Editing a minibinder against prophage minor tail protein Z

The target is prophage minor tail protein Z (GPZ) from Xanthobacteraceae, possibly a single domain of it.

Target sequence: MQIIITPQDKILARFGNRLAMLGAKEAHAVMKSALWRGGNEARTQIKRTLTKQTGIKYGLIDKAIETKFREKPGLLYALEATGDETNLNLFGAVQRKKGVSARPWGVRRVFKGSFFVRGRVYHRLTPKRGPIKPLYGPNIAREMVKDETKALWETAVPPAIMKRVEHEIARRLKG

Starting binder sequence: HKVKATDYIVHSLRELKKLDPGMSKEEFKEAIKERIKGAKEFIEELESEEDPFEALIEVWKNAYERAKKALEEVNQ

Predicted structure:
Amino acid sequence: MQIIITPQDKILARFGNRLAMLGAKEAHAVMKSALWRGGNEARTQIKRTLTKQTGIKYGLIDKAIETKFREKPGLLYALEATGDETNLNLFGAVQRKKGVSARPWGVRRVFKGSFFVRGRVYHRLTPKRGPIKPLYGPNIAREMVKDETKALWETAVPPAIMKRVEHEIARRLKG
Amino acid sequence: HKVKATDYIVHSLRELKKLDPGMSKEEFKEAIKERIKGAKEFIEELESEEDPFEALIEVWKNAYERAKKALEEVNQ
Repeated sequence: MQIIITPQDKILARFGNRLAMLGAKEAHAVMKSALWRGGNEARTQIKRTLTKQTGIKYGLIDKAIETKFREKPGLLYALEATGDETNLNLFGAVQRKKGVSARPWGVRRVFKGSFFVRGRVYHRLTPKRGPIKPLYGPNIAREMVKDETKALWETAVPPAIMKRVEHEIARRLKG
Repeated sequence: HKVKATDYIVHSLRELKKLDPGMSKEEFKEAIKERIKGAKEFIEELESEEDPFEALIEVWKNAYERAKKALEEVNQ
């Protein structure tokens, strides 16, 4: 799963004349700096939101997300997440009498009929001797493009980049 | 045929119900309440920061209101 940030039409509509005054080389430098810094700010907030949205520890989210930043063939900032499943053992899992207690998506539940096998949480499909399957909580890659995290990326990133574009233009026009 | 707020339940609560299909209506209501409480606590944390990120706060305020509406619809 990817979240991709590129320069947007709003930036060109709002700042196009002032970017043109700088010249092509300086305008590119402004856009590169704004995208890098705005993207990094968004990445920090995305990781915070994913932690809260999923109940997955920040360190695991940080490890699962890769940042890509390039200038050619065009400016691009991208966040990529792995699609690995997260066993319920990652969510404060504790064995109780009726099943494993865990807090996936920030909601504490006892998963009746579940149990540990070698540190991982499993569940029987039937009451007796049926096959067991691992119990998985939220998947980082799927969660990154959903709910609060999707809303954050869609609404927060454009203003953050525009603020940095304005700042970089002002710095360069004033000297 | 009206579309209910529970048809747009936050994805996370829908996934939780898949993991625990025996979850009663009352247990589901308690899950929604726990998400509401968590969202409220996070909003308060964000608002207390020295330089709050306003767009993040707005995202979570909208999530809070959506969860409250879902709870009202389950109560009907």

All structures and binding effects here are model predictions, and experiments might show something different.

The first variant combines H11Y in the binder's first helix with F42W in its second, and is predicted to bind about as well as the starting design. H11 hydrogen bonds to target E143 and K146 and rests against D147, whereas the tyrosine keeps only its contacts with K146. The tryptophan, broader than the phenylalanine it replaces, covers target R48 as well as K52. A loss at one site may offset a gain at the other, or neither may matter much. The starting design remains the baseline.

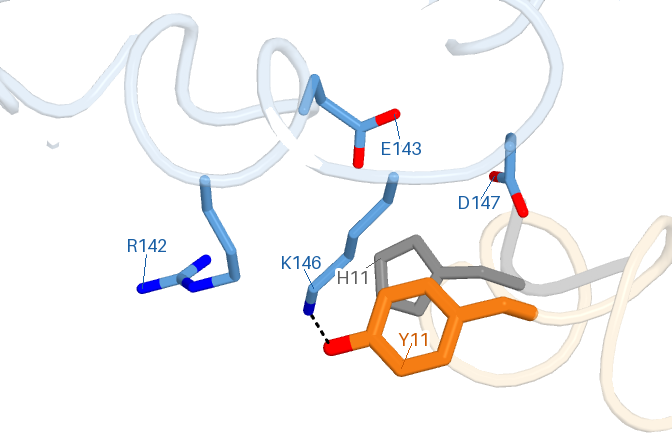
H11Y near target E143, K146 and D147, with the old side chain in gray, the new one in orange and target residues in blue. In every panel, a dashed line is a polar contact in that particular model; a bond that most other predictions lack is treated as absent in the text.

With D20I in the loop after the first helix and E27T in the second helix, the binder is predicted to bind far worse. Both original residues form salt bridges with target R109, and D20 also touches F111. The variant cannot be placed reliably on the target, so its contacts are unknown. Neither replacement is charged, which suggests that R109 needs an acidic partner, though the two edits cannot be judged separately.

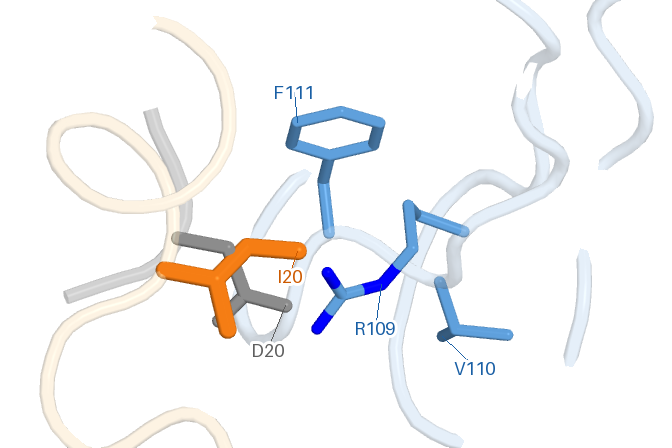
D20I beside target R109, V110 and F111.

The next variant pairs R35K in the second helix with A55V in the third, and is predicted to bind better. R35 hydrogen bonds to the backbone of target Q53 and W105, touches V107 and forms a salt bridge with E148. Lysine, with its smaller charged tip, keeps only the W105 and V107 contacts. Valine extends the alanine's contact with target A156 to T155 and P159. The added nonpolar contact may outweigh the lost polar ones, but neither edit is tested alone. Both enter the baseline.

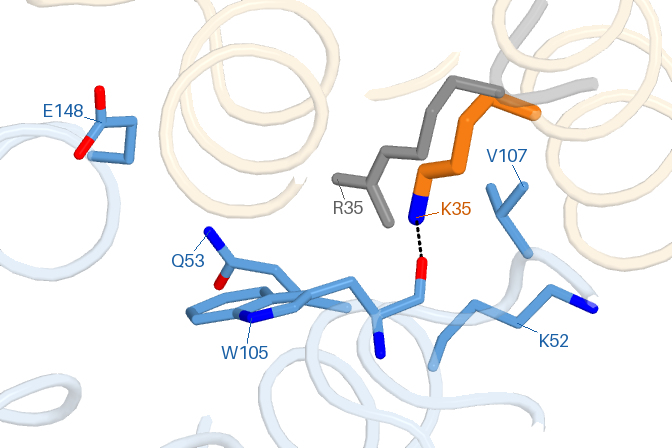
R35K among target Q53, W105, V107 and E148.

Introducing A31Y in the second helix and L56Y in the third gives a design predicted to bind far worse. Y31 still meets target V107, as the alanine did, and Y56 adds A156 to the leucine's contacts with Q45 and L152. However, the binder shifts on the target, and its L16 and L19 lose touch with target V107 and P104, respectively. One or both rings may be too bulky for the original fit. The baseline is unchanged.

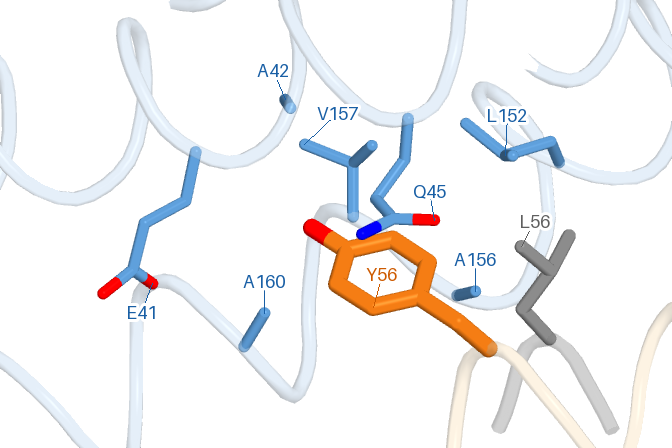
L56Y with target Q45, L152 and A156 nearby.

R14A in the first helix, together with E27W, is predicted to make binding far worse. In the baseline, R14 forms a salt bridge with target E148, while the alanine has no consistent contact. W27 lies against target R109 and hydrogen bonds to it through its own backbone, but cannot replace the glutamate's charge. The binder also changes position. Losing charge pairs in separate parts of the interface plausibly explains the result.

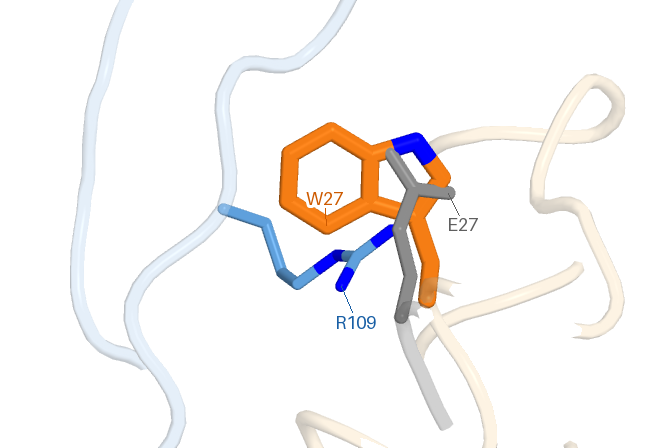
E27W next to target R109.

The single edit A31G is predicted to bind worse than the baseline. The alanine's methyl group sits against target V107, which glycine hardly reaches. Elsewhere, binder W60 loses a hydrogen bond to target T49. Glycine also tends to destabilize helices, so the cost could come from both a gap at the interface and a less steady second helix. Alanine stays.

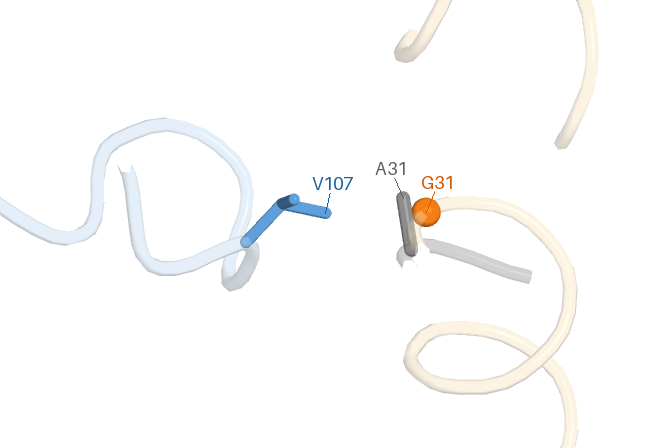
A31G beside target V107.

When E27T is combined with A31K, both in the second helix, the binder is predicted to bind far worse. Threonine gives up the salt bridge and nearly all contact with target R109. Lysine keeps the contact with V107 and hydrogen bonds to the target's R108 backbone, but brings a positive charge close to R109. The pair thus replaces attraction with likely repulsion near the same arginine, which the new hydrogen bond apparently cannot repay.

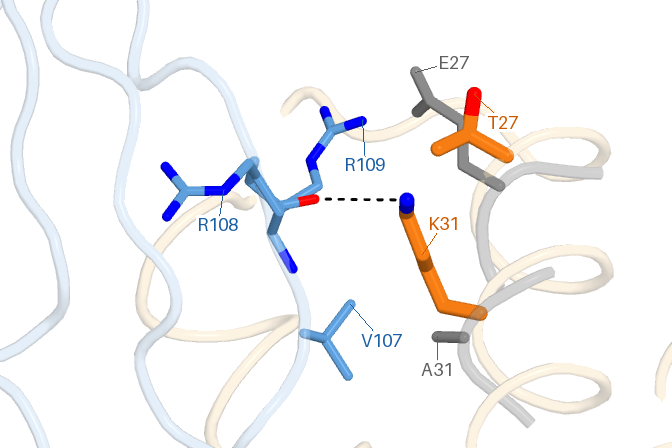
A31K and E27T near target V107, R108 and R109.

A variant carrying E27W and E34S, again along the second helix, is predicted to bind far worse. Tryptophan touches target R109 without pairing with its charge. E34 forms a salt bridge with target R103, lies against V107 and hydrogen bonds to the R108 backbone, whereas the short serine only grazes G106 and V107. The binder settles in a different position. These glutamates may jointly anchor the helix to this arginine-rich stretch, although their separate shares are unresolved.

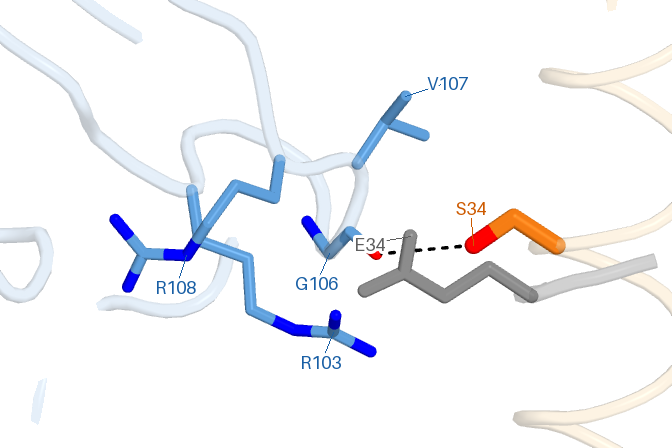
E34S near target R103, G106, V107 and R108.

E49D, in the loop between the second and third helices, is predicted to bind better. Glutamate and aspartate both form a salt bridge with target R48. Aspartate is shorter by a methylene group and may hold the charge in place with less flexibility, but the contacts offer no clear explanation. The edit joins R35K and A55V in the baseline.

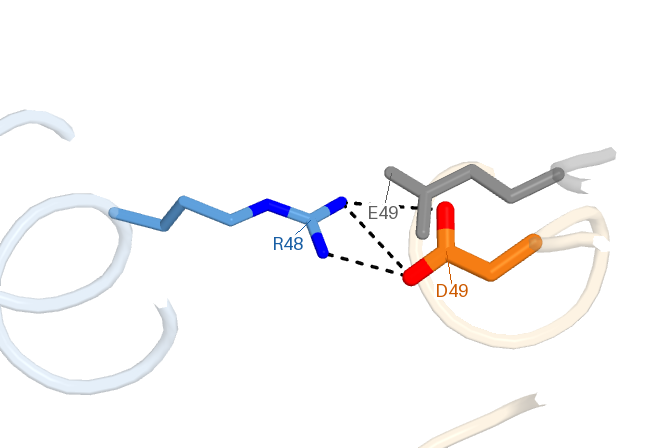
E49D and target R48.

With L16A in the first helix, the design is predicted to bind far worse. The leucine lies against target W105 and V107, while alanine loses V107 and only brushes W105. Binder H11 also loses its contact with W105. Such a large effect from a single edit suggests that the leucine's nonpolar bulk fills an important space and helps seat the surrounding helix.

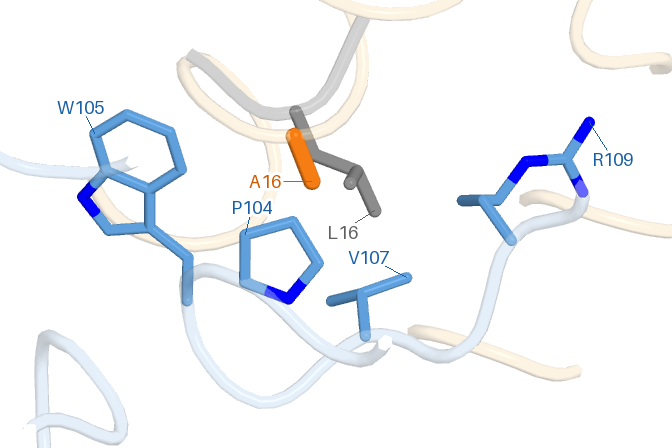
L16A near target P104, W105, V107 and R109.

About a turn further along that helix, L19E is predicted to make binding worse. L19 nestles against target P104 and F111. Glutamate gives up both and hydrogen bonds to W105 instead. Proline and phenylalanine rings offer a carboxylate little in exchange for the water it sheds, so the site probably suits a nonpolar side chain. Leucine is retained.

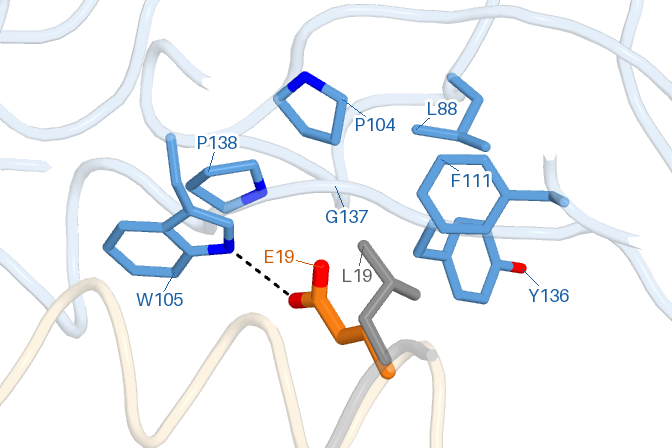
L19E among target P104, W105 and F111.

H11Y, now made alone on the current baseline, is predicted to bind worse. Here the histidine touches target W105, E143 and K146 and hydrogen bonds to E143. Tyrosine preserves the E143 and K146 contacts but loses W105, and binder L19 separates from target P104. The smaller ring may fit this spot more closely. The earlier neutral result with H11Y came with F42W and a different baseline, so it does not establish that F42W compensated.

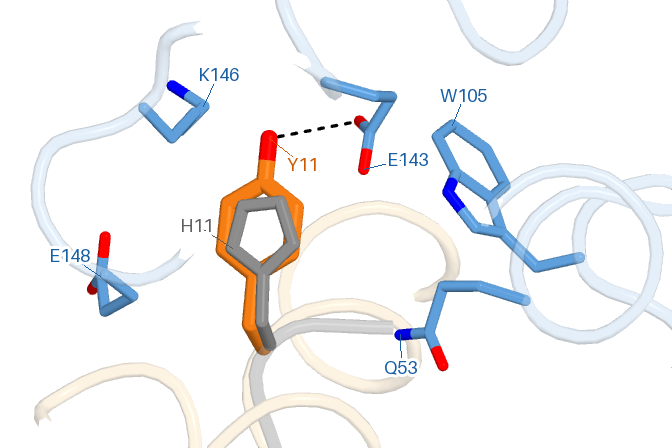
H11Y with target W105, E143 and K146 nearby.

The pair F42I and L46W, late in the second helix, is predicted to bind worse. F42 spans target R48, T49 and K52, while isoleucine reaches only K52. L46 makes just glancing contact with target Q45 and R48, and tryptophan settles against R48 and K52. Binder E45 also switches its salt bridge from target R48 to K52. An aromatic ring can lie well along arginine and lysine side chains, but moving it from position 42 to 46 seems to disturb the local fit. Neither edit is kept.

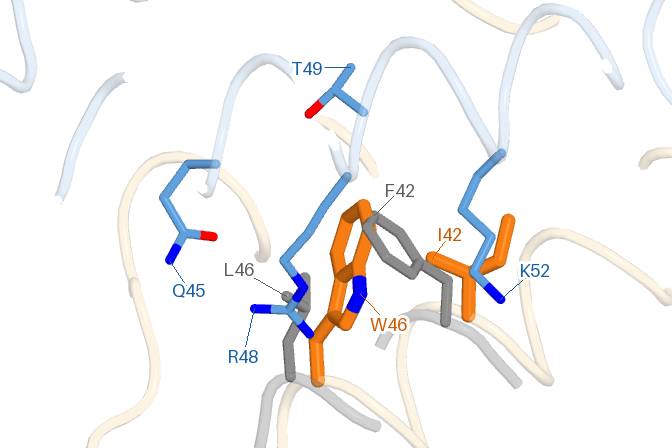
F42I and L46W facing target Q45, R48, T49 and K52.

On its own, E27Y is predicted to bind worse. Tyrosine stays against target R109 but loses the salt bridge, and binder D7 comes close to the like-charged target E148. With position 27 changed alone, the result supports the inference that contact with R109 does not substitute for charge pairing. It also agrees with the earlier threonine and tryptophan variants, whose larger losses may partly reflect their accompanying edits.

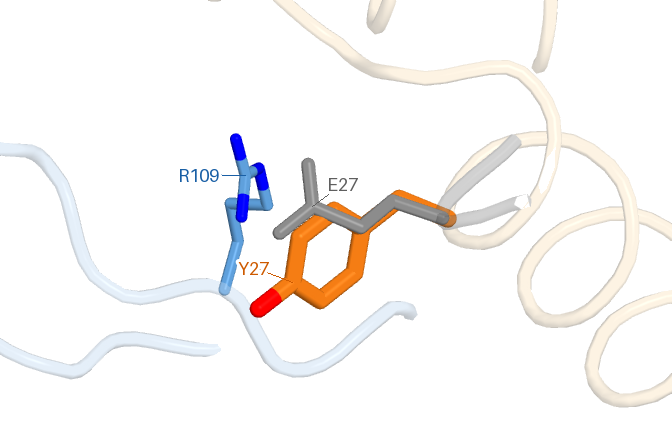
E27Y beside target R109.

The variant D51E, in the loop before the third helix, is predicted to bind better. Both acids form a salt bridge with target K163. Elsewhere, binder T6 gains a hydrogen bond to the backbone of target E148, and binder V59 regains contact with target L152. The longer side chain may reach the lysine while letting the rest of the binder sit more comfortably. D51E is added to the baseline.

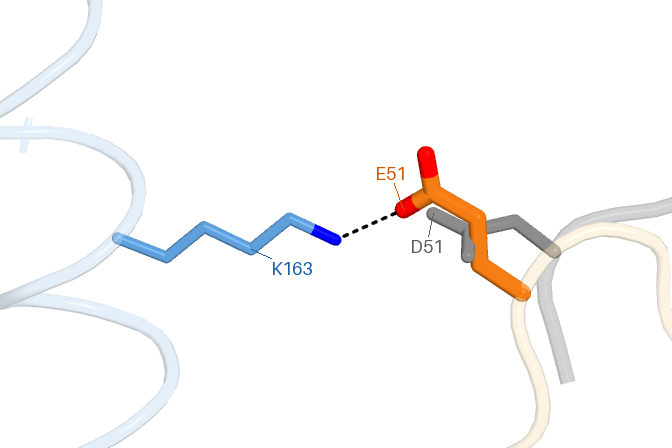
D51E and target K163.

L16Q gives a design predicted to bind far worse. Like leucine, glutamine touches target W105 and V107, and it adds hydrogen bonds to the backbone of P104 and V107. Meanwhile, binder T6 loses its new hydrogen bond, and binder Y8 leaves target T49 and Q53. Burying a polar amide may cost more than its hydrogen bonds return. Together with L16A, this suggests that the position needs both size and nonpolar character.

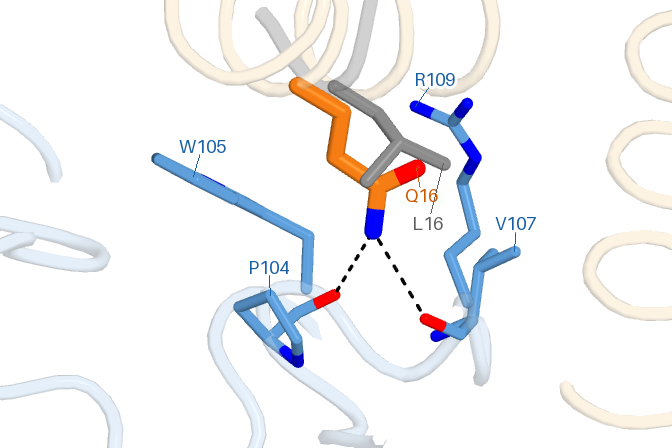
L16Q among target P104, W105, V107 and R109.

The best design carries R35K, E49D, D51E and A55V. It is predicted to bind far better than the starting design, and its interface is modelled with confidence.

Final binder sequence: HKVKATDYIVHSLRELKKLDPGMSKEEFKEAIKEKIKGAKEFIEELESDEEPFEVLIEVWKNAYERAKKALEEVNQ

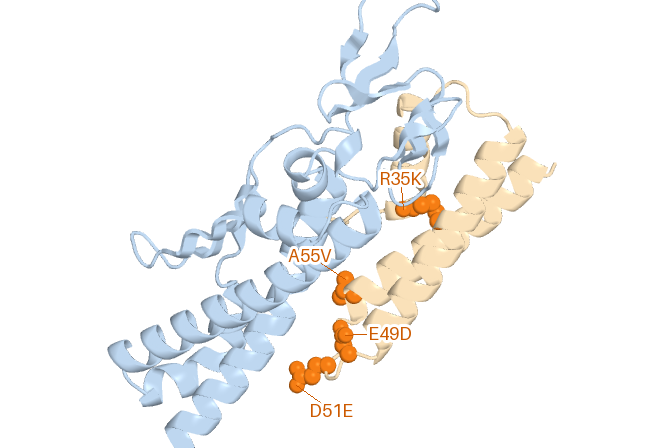
The final complex, with the target in pale blue, the binder in pale orange and side chains that differ from the start as orange spheres.

Against this target, the predictions favor a close nonpolar fit around target P104, W105, V107 and F111. The binder supplies it with leucines at 16 and 19 and alanine at 31, with histidine preferred over tyrosine at 11. They also favor acids facing the target's basic residues: binder D20 and E27 at R109, E34 at R103, D49 at R48 and E51 at K163. Side-chain length matters at 49 and 51, with the shorter acid preferred at 49 and the longer at 51. The evidence for D20 and E34 comes only from paired edits, as does that for keeping R14, F42 and L56 and for adopting K35 and V55.

The changes to avoid, according to these predictions, are shrinking L16 or A31, making positions 16 or 19 polar, and removing acids near target R109. A positive charge at 31 and bulky rings at 31 or 56 are also suspect. The favored edits are all conservative, and neither extra hydrogen bonds nor larger side chains reliably make up for a lost charge pair or nonpolar contact.